Student: What surface of the target does this binder cover?

Tutor: A patch of beta strands and neighbouring loops on 5-deoxy-glucuronate isomerase from a Poribacteria bacterium. The binder, a 63-residue miniprotein, lays two helices against it. All structures and binding outcomes here are computational estimates, and none has been measured.

Student: The target sequence is MCKPPIESVEMNRLEMNLYKKYEPDKGYTRIIESGEMGITGLDFGILNLDVGESFFEDTGDSEVMLVVLGGQCELLVGHNGNKAHGLIGDRADVFDGEAYRASIPFRTTYEILANEEPVEVAVCKAPSFLETAAVILEPGDDFNRGEHALIVSETPADSISGEAICFYRLAPADGHVSQHIYSEIDAFEQSVSVHHNNVLALPKDYRAELAEVETRLYCLWISGS

The starting binder, our first reference, is KKMSNKEYTRVTKKSLSKLSAQIEDVVENGDGSEEDEAELEELEIRFENRLDFFLDFLEELRK

Modelled complex:
């Protein structure tokens, strides 16, 4: 009995460039989209509006969390009985206190207007069909109201079993910090230098550990729940 | 953060004026394409949403 030669299908490890750099640009920049860099559901971008500009979007099949990184804007979310309206943002940058945030349900329209000053907003998304409340969260508000598709935190969270995205800023901006990325399942281990405006895409079952920092480090963690 | 009544009124007037101008532009310069119809639908939603919030503001002011 002859076994035919079997040419092994190369199991390509994903080319593991897990980092992108956000290059500041006007408008809405999608930095990591679902389906790239090992991310299957999450979506992360940054919205940069100059005075007089606005942004309008329907969340579609996603839950959205807005995080005001710096500046101030007017926000209108939703309509009828599930809506929120106000001015959000009161810090100059991510190192100047806690953020205003907004939680926006799926299939909900929202509008951001930079009426009096420019604004920078992180736009974090996860697939959702959950009927959640449209709510503006003031700095320090606890976000623990029922079930959500998204967890967004300005403190590092341990994402043991799911995918995550992390956005980094440093002060001074020319600093760096070492980060160790590993996966026991993929037998992957890498140490990298994290720089200002870097964005990490962390696939399912990957872990990321930051070294002790000598500089100020901002982390924005985005994960599914 | 709550806007003052004067600030709210000014911001709302400016927003509705901008939306009206955008609607006028599509009406005058559009060709009735699916893209133009989608843009008008978006502008209608933004106008209706703004108006809905403004009516709530006026109701609160009367209290």

Take tyrosine 8 to serine, glutamate 42 to methionine and phenylalanine 53 to isoleucine. On the target, Tyr8 touches His85, Glu42 touches Phe56, and Phe53 covers Leu76, Lys83, Ala84 and His85. Does this variant hold on more tightly?

Tutor: Seemingly not; its predicted grip loosens greatly, and no reliable bound arrangement emerges. Losing both rings near target His85 may be costly, but the mutations can't be judged separately.

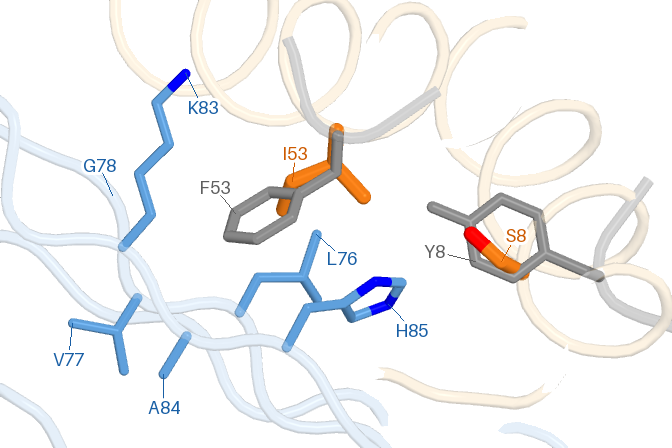
Phenylalanine 53 to isoleucine and tyrosine 8 to serine near target Leu76, Lys83 and His85, with old side chains gray, new ones orange and target residues blue. Throughout, dashed lines are the polar contacts of just the one model drawn; the text follows the consensus of the predictions, so the two can differ.

Student: Would leucine 19 to tyrosine with phenylalanine 53 to histidine hurt binding? Leu19 has no steady partner, while Phe53 covers the patch around target Leu76.

Tutor: No, it should actually help, and this becomes the reference. Tyr19 hydrogen-bonds to target Glu111. His53 still touches target Leu76 and Lys83, and hydrogen-bonds to the backbone of Val77 and Gly78. Both polar rings offer bonds the old side chains couldn't, so either may contribute.

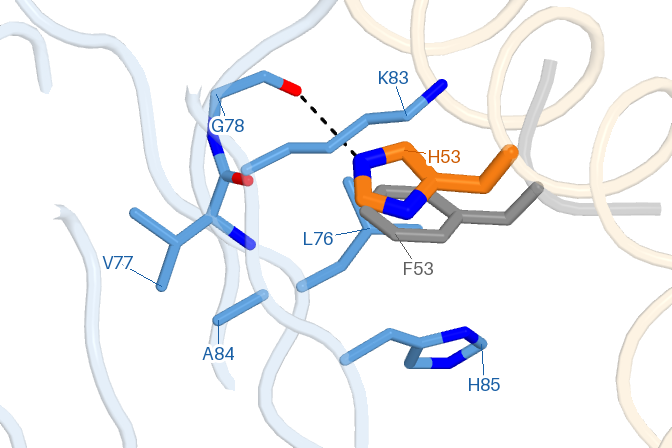
Phenylalanine 53 to histidine beside target Leu76, Val77, Gly78 and Lys83.

Student: Arg50 forms a salt bridge with target Glu74 and rests on Leu76. Would swapping the reference for arginine 50 to phenylalanine improve our hit?

Tutor: No, it's a large predicted setback, with no dependable placement. A ring could suit leucine, but it can't balance glutamate's charge, which probably matters here.

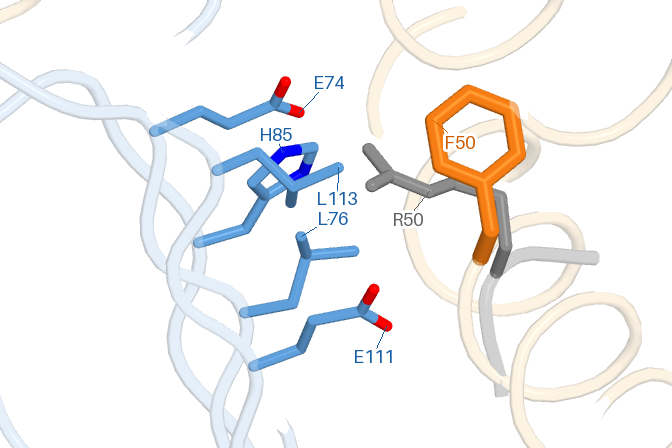
Arginine 50 to phenylalanine near target Glu74, Leu76 and Glu111.

Student: Consider glutamate 41 to arginine, arginine 46 to lysine and leucine 55 to glutamine. Only Arg46 has steady partners: it touches target Phe56, hydrogen-bonds to Ser54 and pairs with Glu111. Is the grip tighter?

Tutor: Seemingly yes, and all three are carried forward. Lys46 touches target Phe56 and Glu111 without the former polar bonds, while Arg41 and Gln55 find no partner. The first helix gains contacts with target Leu87, Leu113 and Glu116, but the mutated residues' own contacts don't explain the gain.

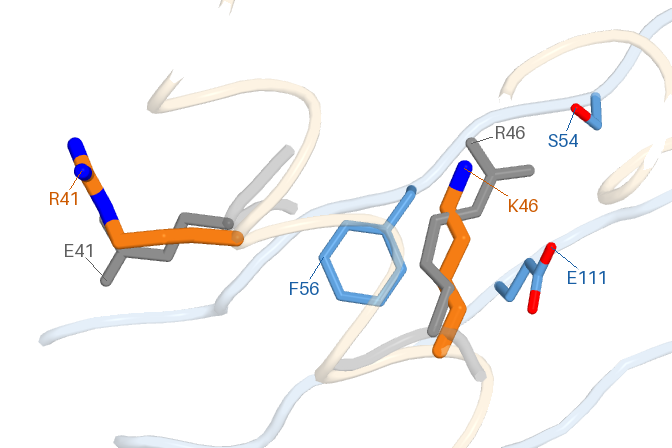
Arginine 46 to lysine and glutamate 41 to arginine, with target Ser54, Phe56 and Glu111.

Student: Glu7 now lies against target Leu87. Would glutamate 7 to proline hurt?

Tutor: Yes, it's predicted to hurt badly, leaving the binder's position uncertain. Proline lacks a backbone amide hydrogen and may distort the first helix.

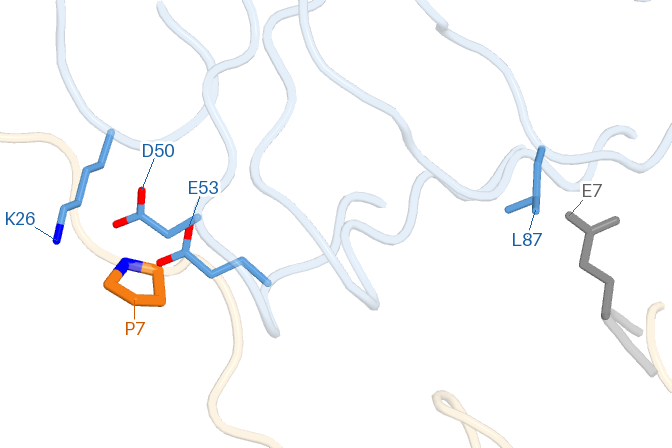
Glutamate 7 to proline, laid onto the earlier design's pose, with target Lys26, Asp50, Glu53 and Leu87.

Student: Lys46 touches target Phe56 and Glu111, and Asn49 hydrogen-bonds to Thr109. Would lysine 46 to tyrosine with asparagine 49 to tyrosine improve on the reference?

Tutor: No, the model gives a major setback and no trustworthy complex. The bulky rings may crowd this face, and a positive charge near target Glu111 disappears.

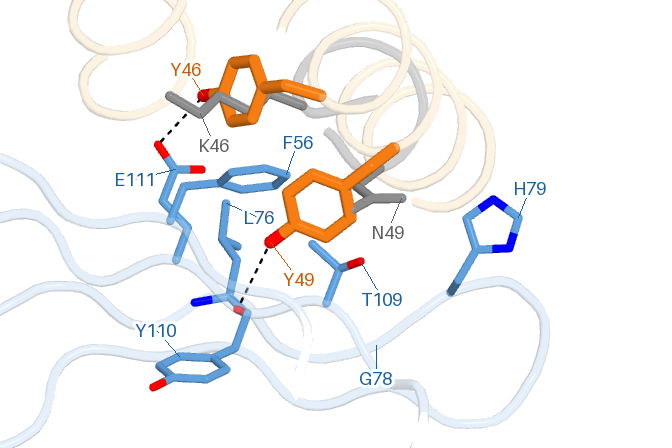
Asparagine 49 to tyrosine and lysine 46 to tyrosine near target Phe56, Thr109 and Glu111.

Student: Arg10 has a salt bridge with target Glu116. Does arginine 10 to phenylalanine hold on more tightly?

Tutor: Seemingly not; its predicted grip stays similar, so we keep the reference. Phe10 only grazes target Glu116. That bridge appears dispensable, perhaps because the binder's Lys14 also pairs with this glutamate.

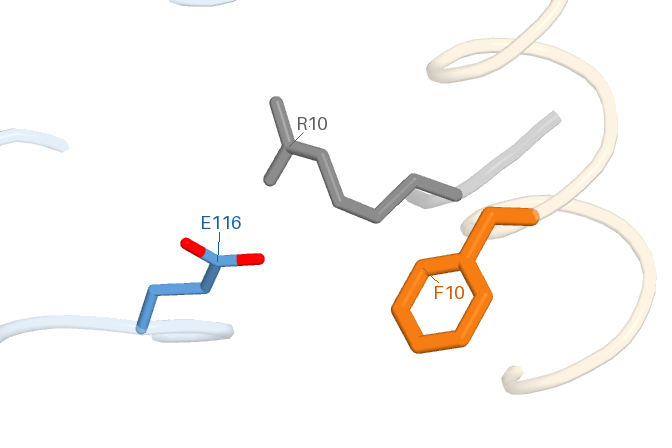
Arginine 10 to phenylalanine beside target Glu116.

Student: Glu42 and Ile45 both lean on target Phe56. Would glutamate 42 to asparagine with isoleucine 45 to glutamate hurt?

Tutor: Yes, severely in the prediction, which finds no convincing fit. A shorter residue at 42 and a charge at 45 probably give the target's ring poorer nonpolar cover.

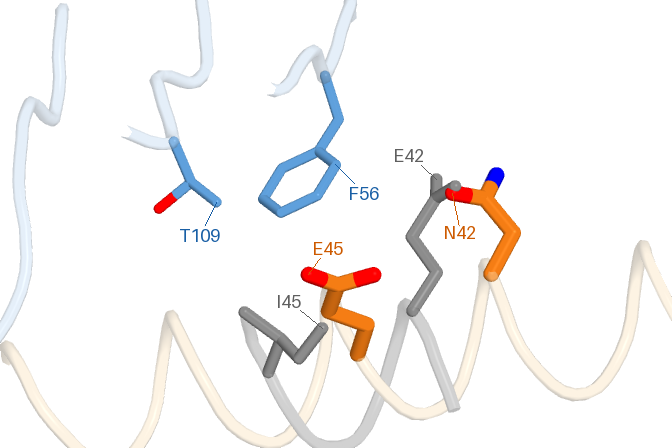
Isoleucine 45 to glutamate and glutamate 42 to asparagine near target Phe56 and Thr109.

Student: Lys14 touches target Asn115 and pairs with Glu116; Lys18 touches Leu113 and hydrogen-bonds to Gly52's backbone. Would lysine 14 to tryptophan with lysine 18 to tyrosine improve our hit?

Tutor: No, it's a steep computed setback, with no credible docking. This polar edge may prefer flexible, positive side chains to large rings.

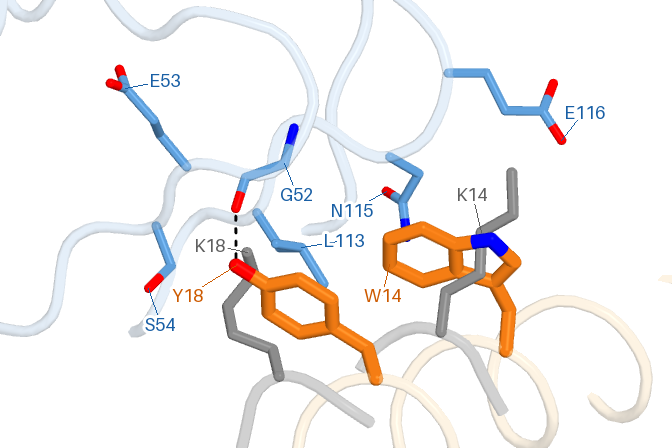
Lysine 18 to tyrosine and lysine 14 to tryptophan near target Gly52, Leu113, Asn115 and Glu116.

Student: Take glutamate 7 to glutamine, lysine 18 to arginine and arginine 50 to leucine. On the target, Glu7 touches Leu87, Lys18 meets Gly52 and Leu113, and Arg50 lies on Leu76, now bridging Glu74 and Glu111. Is the hold tighter?

Tutor: Seemingly not; the modelled grip is far looser, and the binder shifts. Gln7 brushes target Thr40, Gly41 and Pro127, Arg18 reaches Leu130 and Ser225, and Leu50 meets Phe129. Losing Arg50's bridges could unseat it, though the other mutations may contribute.

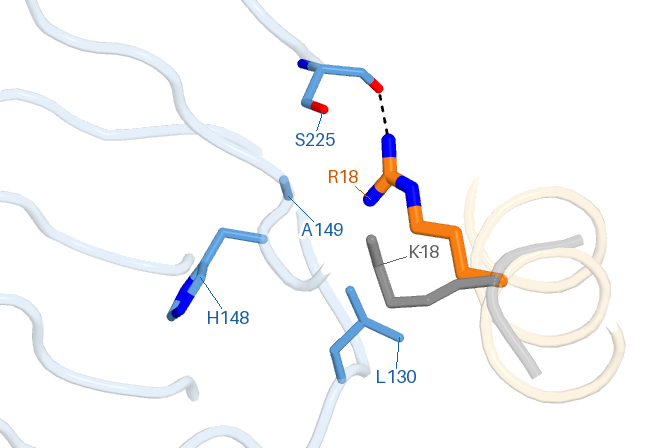
Lysine 18 to arginine, with the old binder laid onto the new pose, near target Leu130, His148 and Ser225.

Student: Ser15 hydrogen-bonds to target Glu74 and Asn115. Would serine 15 to glutamine hurt?

Tutor: No, it should help, and it becomes the reference. Gln15 gives up those bonds and rests against target Leu113, so its longer side chain probably fills the space better. Nearby, the binder's Lys1 regains a backbone hydrogen bond with target Leu87, and its Glu7 ends up near Glu116.

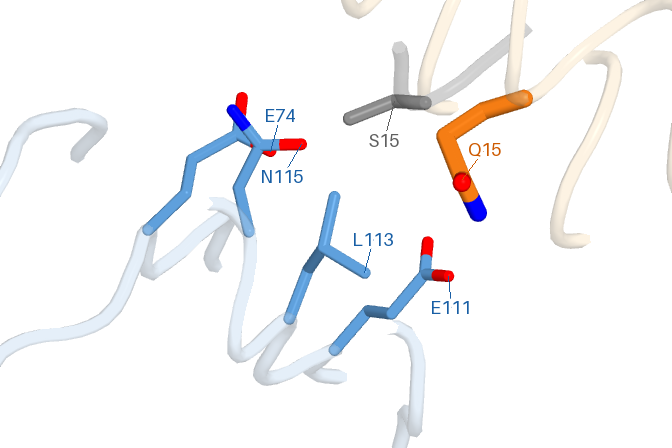
Serine 15 to glutamine among target Glu74, Glu111, Leu113 and Asn115.

Student: Would lysine 14 to glutamate, glutamate 42 to glutamine and arginine 50 to leucine improve on that? Lys14 now skims target Asn115, Glu42 touches Phe56, and Arg50 meets Leu76 and bridges Glu74 and Glu111.

Tutor: No, a large setback is predicted. Glu14 faces the like charge of target Glu116, Gln42 hardly reaches Phe56, and Leu50 keeps Leu76 without the bridges. Removing positive charge opposite these glutamates is a plausible cause.

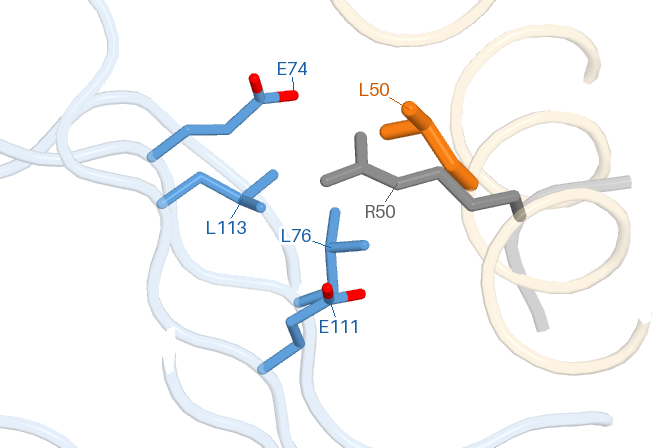
Arginine 50 to leucine near target Glu74, Leu76 and Glu111.

Student: Thr12 has no steady target contact. Does threonine 12 to serine hold on more tightly?

Tutor: Seemingly not; its predicted grip loosens. Ser12 has no partner either, so contacts don't explain it. The lost methyl group might support the binder's own fold.

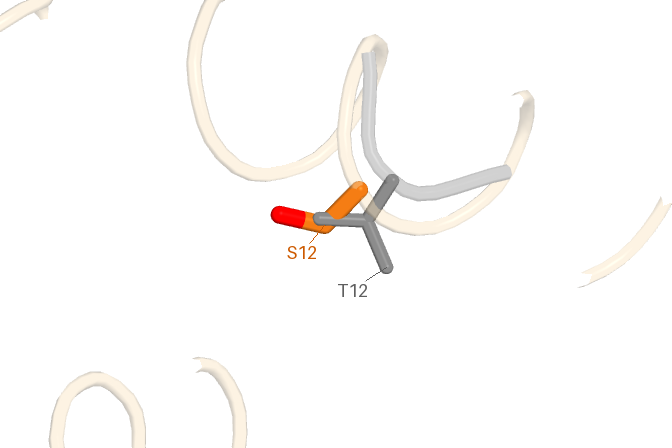
Threonine 12 to serine, with no target residue close enough to draw.

Student: Glu7 sits near target Glu116, another negative charge. Would glutamate 7 to glutamine hurt?

Tutor: Yes, it's predicted to hurt. Gln7 only brushes target Leu87, Asn115 and Glu116, and the binder's Ile45 loses contact with Thr109. Relieving repulsion ought to help, so perhaps glutamate stabilizes its own helix.

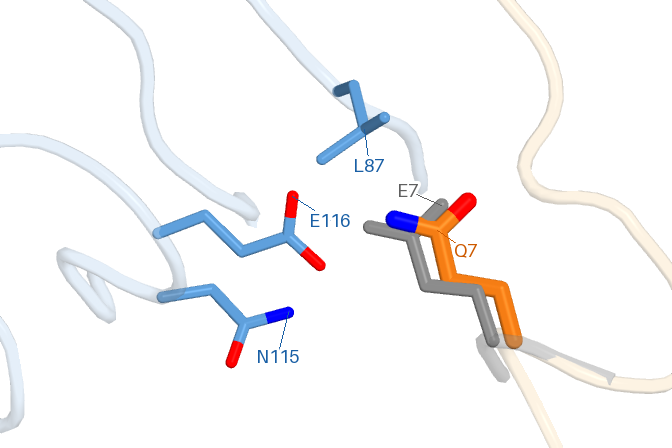
Glutamate 7 to glutamine near target Leu87, Asn115 and Glu116.

Student: Would glutamate 7 to glutamine, tyrosine 8 to phenylalanine and lysine 46 to arginine together improve our hit? Glu7 neighbours target Glu116, Tyr8 touches His85, and Lys46 touches Phe56.

Tutor: No, it's computed as a lateral change. Gln7 makes glancing contacts, Phe8 stays on target His85, and Arg46 touches Phe56 while restoring bonds to Ser54 and Glu111. Those bonds might offset the cost of Gln7, but Phe8 could also contribute.

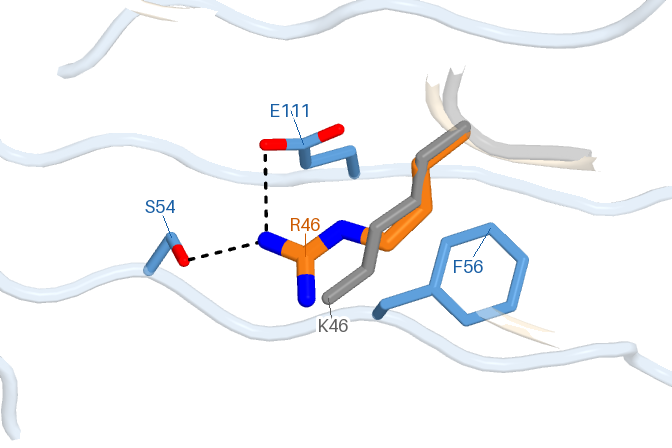
Lysine 46 to arginine beside target Ser54, Phe56 and Glu111.

Student: Does tyrosine 8 to phenylalanine with glutamate 39 to arginine tighten the hold? Tyr8 meets target His85, and Glu39 has no steady partner.

Tutor: Seemingly not; the modelled grip stays similar. Phe8 keeps target His85, which the binder's Met3 now also touches. Arg39 finds no partner, which may be why reversing that charge does little.

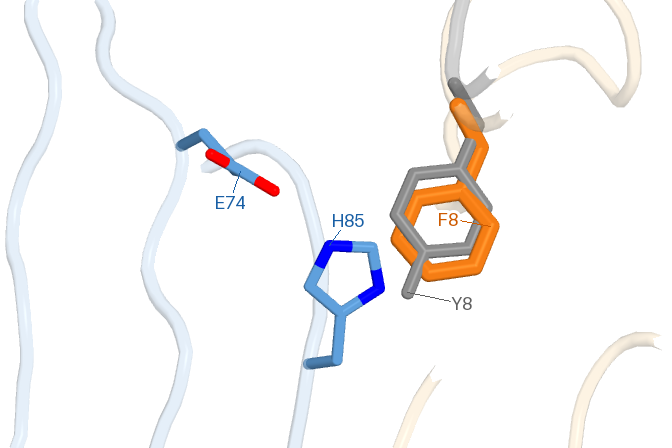
Tyrosine 8 to phenylalanine near target Glu74 and His85.

Student: Would tyrosine 8 to phenylalanine alone hurt, given that Tyr8 lies on target His85?

Tutor: No, likely no real effect in the prediction, and the reference stays. Phe8 preserves that contact, suggesting the hydroxyl is dispensable.

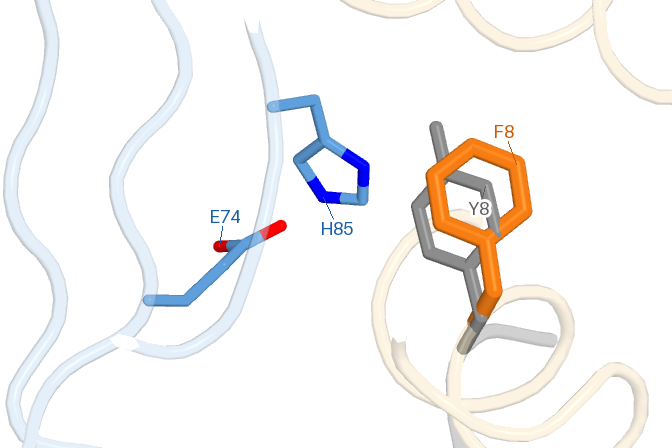
Tyrosine 8 to phenylalanine on its own, beside target Glu74 and His85.

Student: Glu7 is near target Glu116, and Lys18 now grazes Gly52 and Ser54. Would glutamate 7 to asparagine with lysine 18 to threonine improve on the reference?

Tutor: No, it's a large predicted setback. Neither new residue keeps a steady contact, and the binder's Ile45 loses target Thr109 while His53 loses its bond to Val77. Both replacements favor helices less, which may disturb the wider fit.

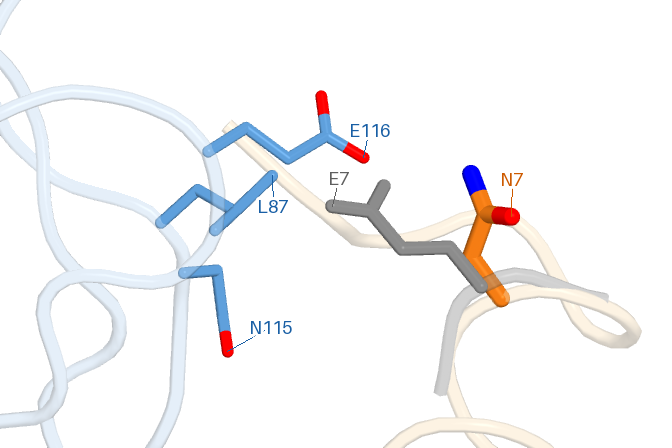
Glutamate 7 to asparagine near target Leu87, Asn115 and Glu116.

Student: Which design comes out best overall?

Tutor: The reference carrying Gln15, Tyr19, Arg41, Lys46, His53 and Gln55. It is predicted to bind far better than the start, with a confidently modelled interface.

Its sequence is KKMSNKEYTRVTKKQLSKYSAQIEDVVENGDGSEEDEAELRELEIKFENRLDHFQDFLEELRK

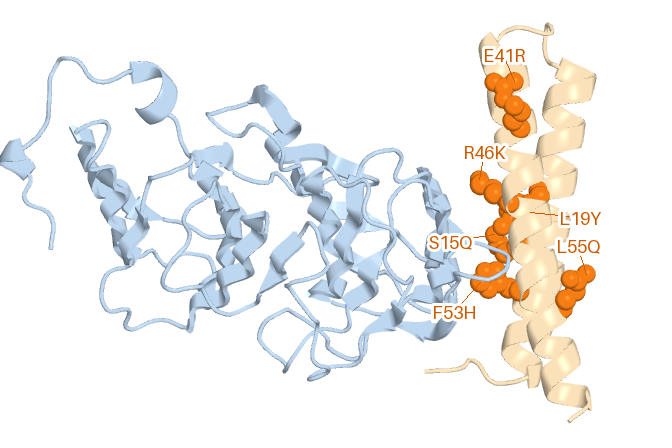
The whole final complex, with the target pale blue, the binder pale orange and side chains that differ from the start as orange spheres.

Student: So what does this target want from a binder?

Tutor: The predictions favor a positive Arg50 paired with target Glu74 and Glu111, and Gln15 reaching Leu113. They favor polar rings at binder positions 19 and 53, bonding to target Glu111 and the Val77 and Gly78 backbone, though those arrived together. Glu42, Ile45 and lysine or arginine at 46 cover target Phe56, and either tyrosine or phenylalanine at 8 suits His85. Asn49 bonds to target Thr109, while Asp52 and Asp56 pair with Lys83, though those aspartates are never varied.

The predictions argue against nonpolar residues at binder position 50, paired bulky rings at 14 and 18 or at 46 and 49, and thinning the cover on target Phe56. They also favor keeping the binder's Glu7, especially over proline, and its Thr12, even though neither has an obviously helpful target contact.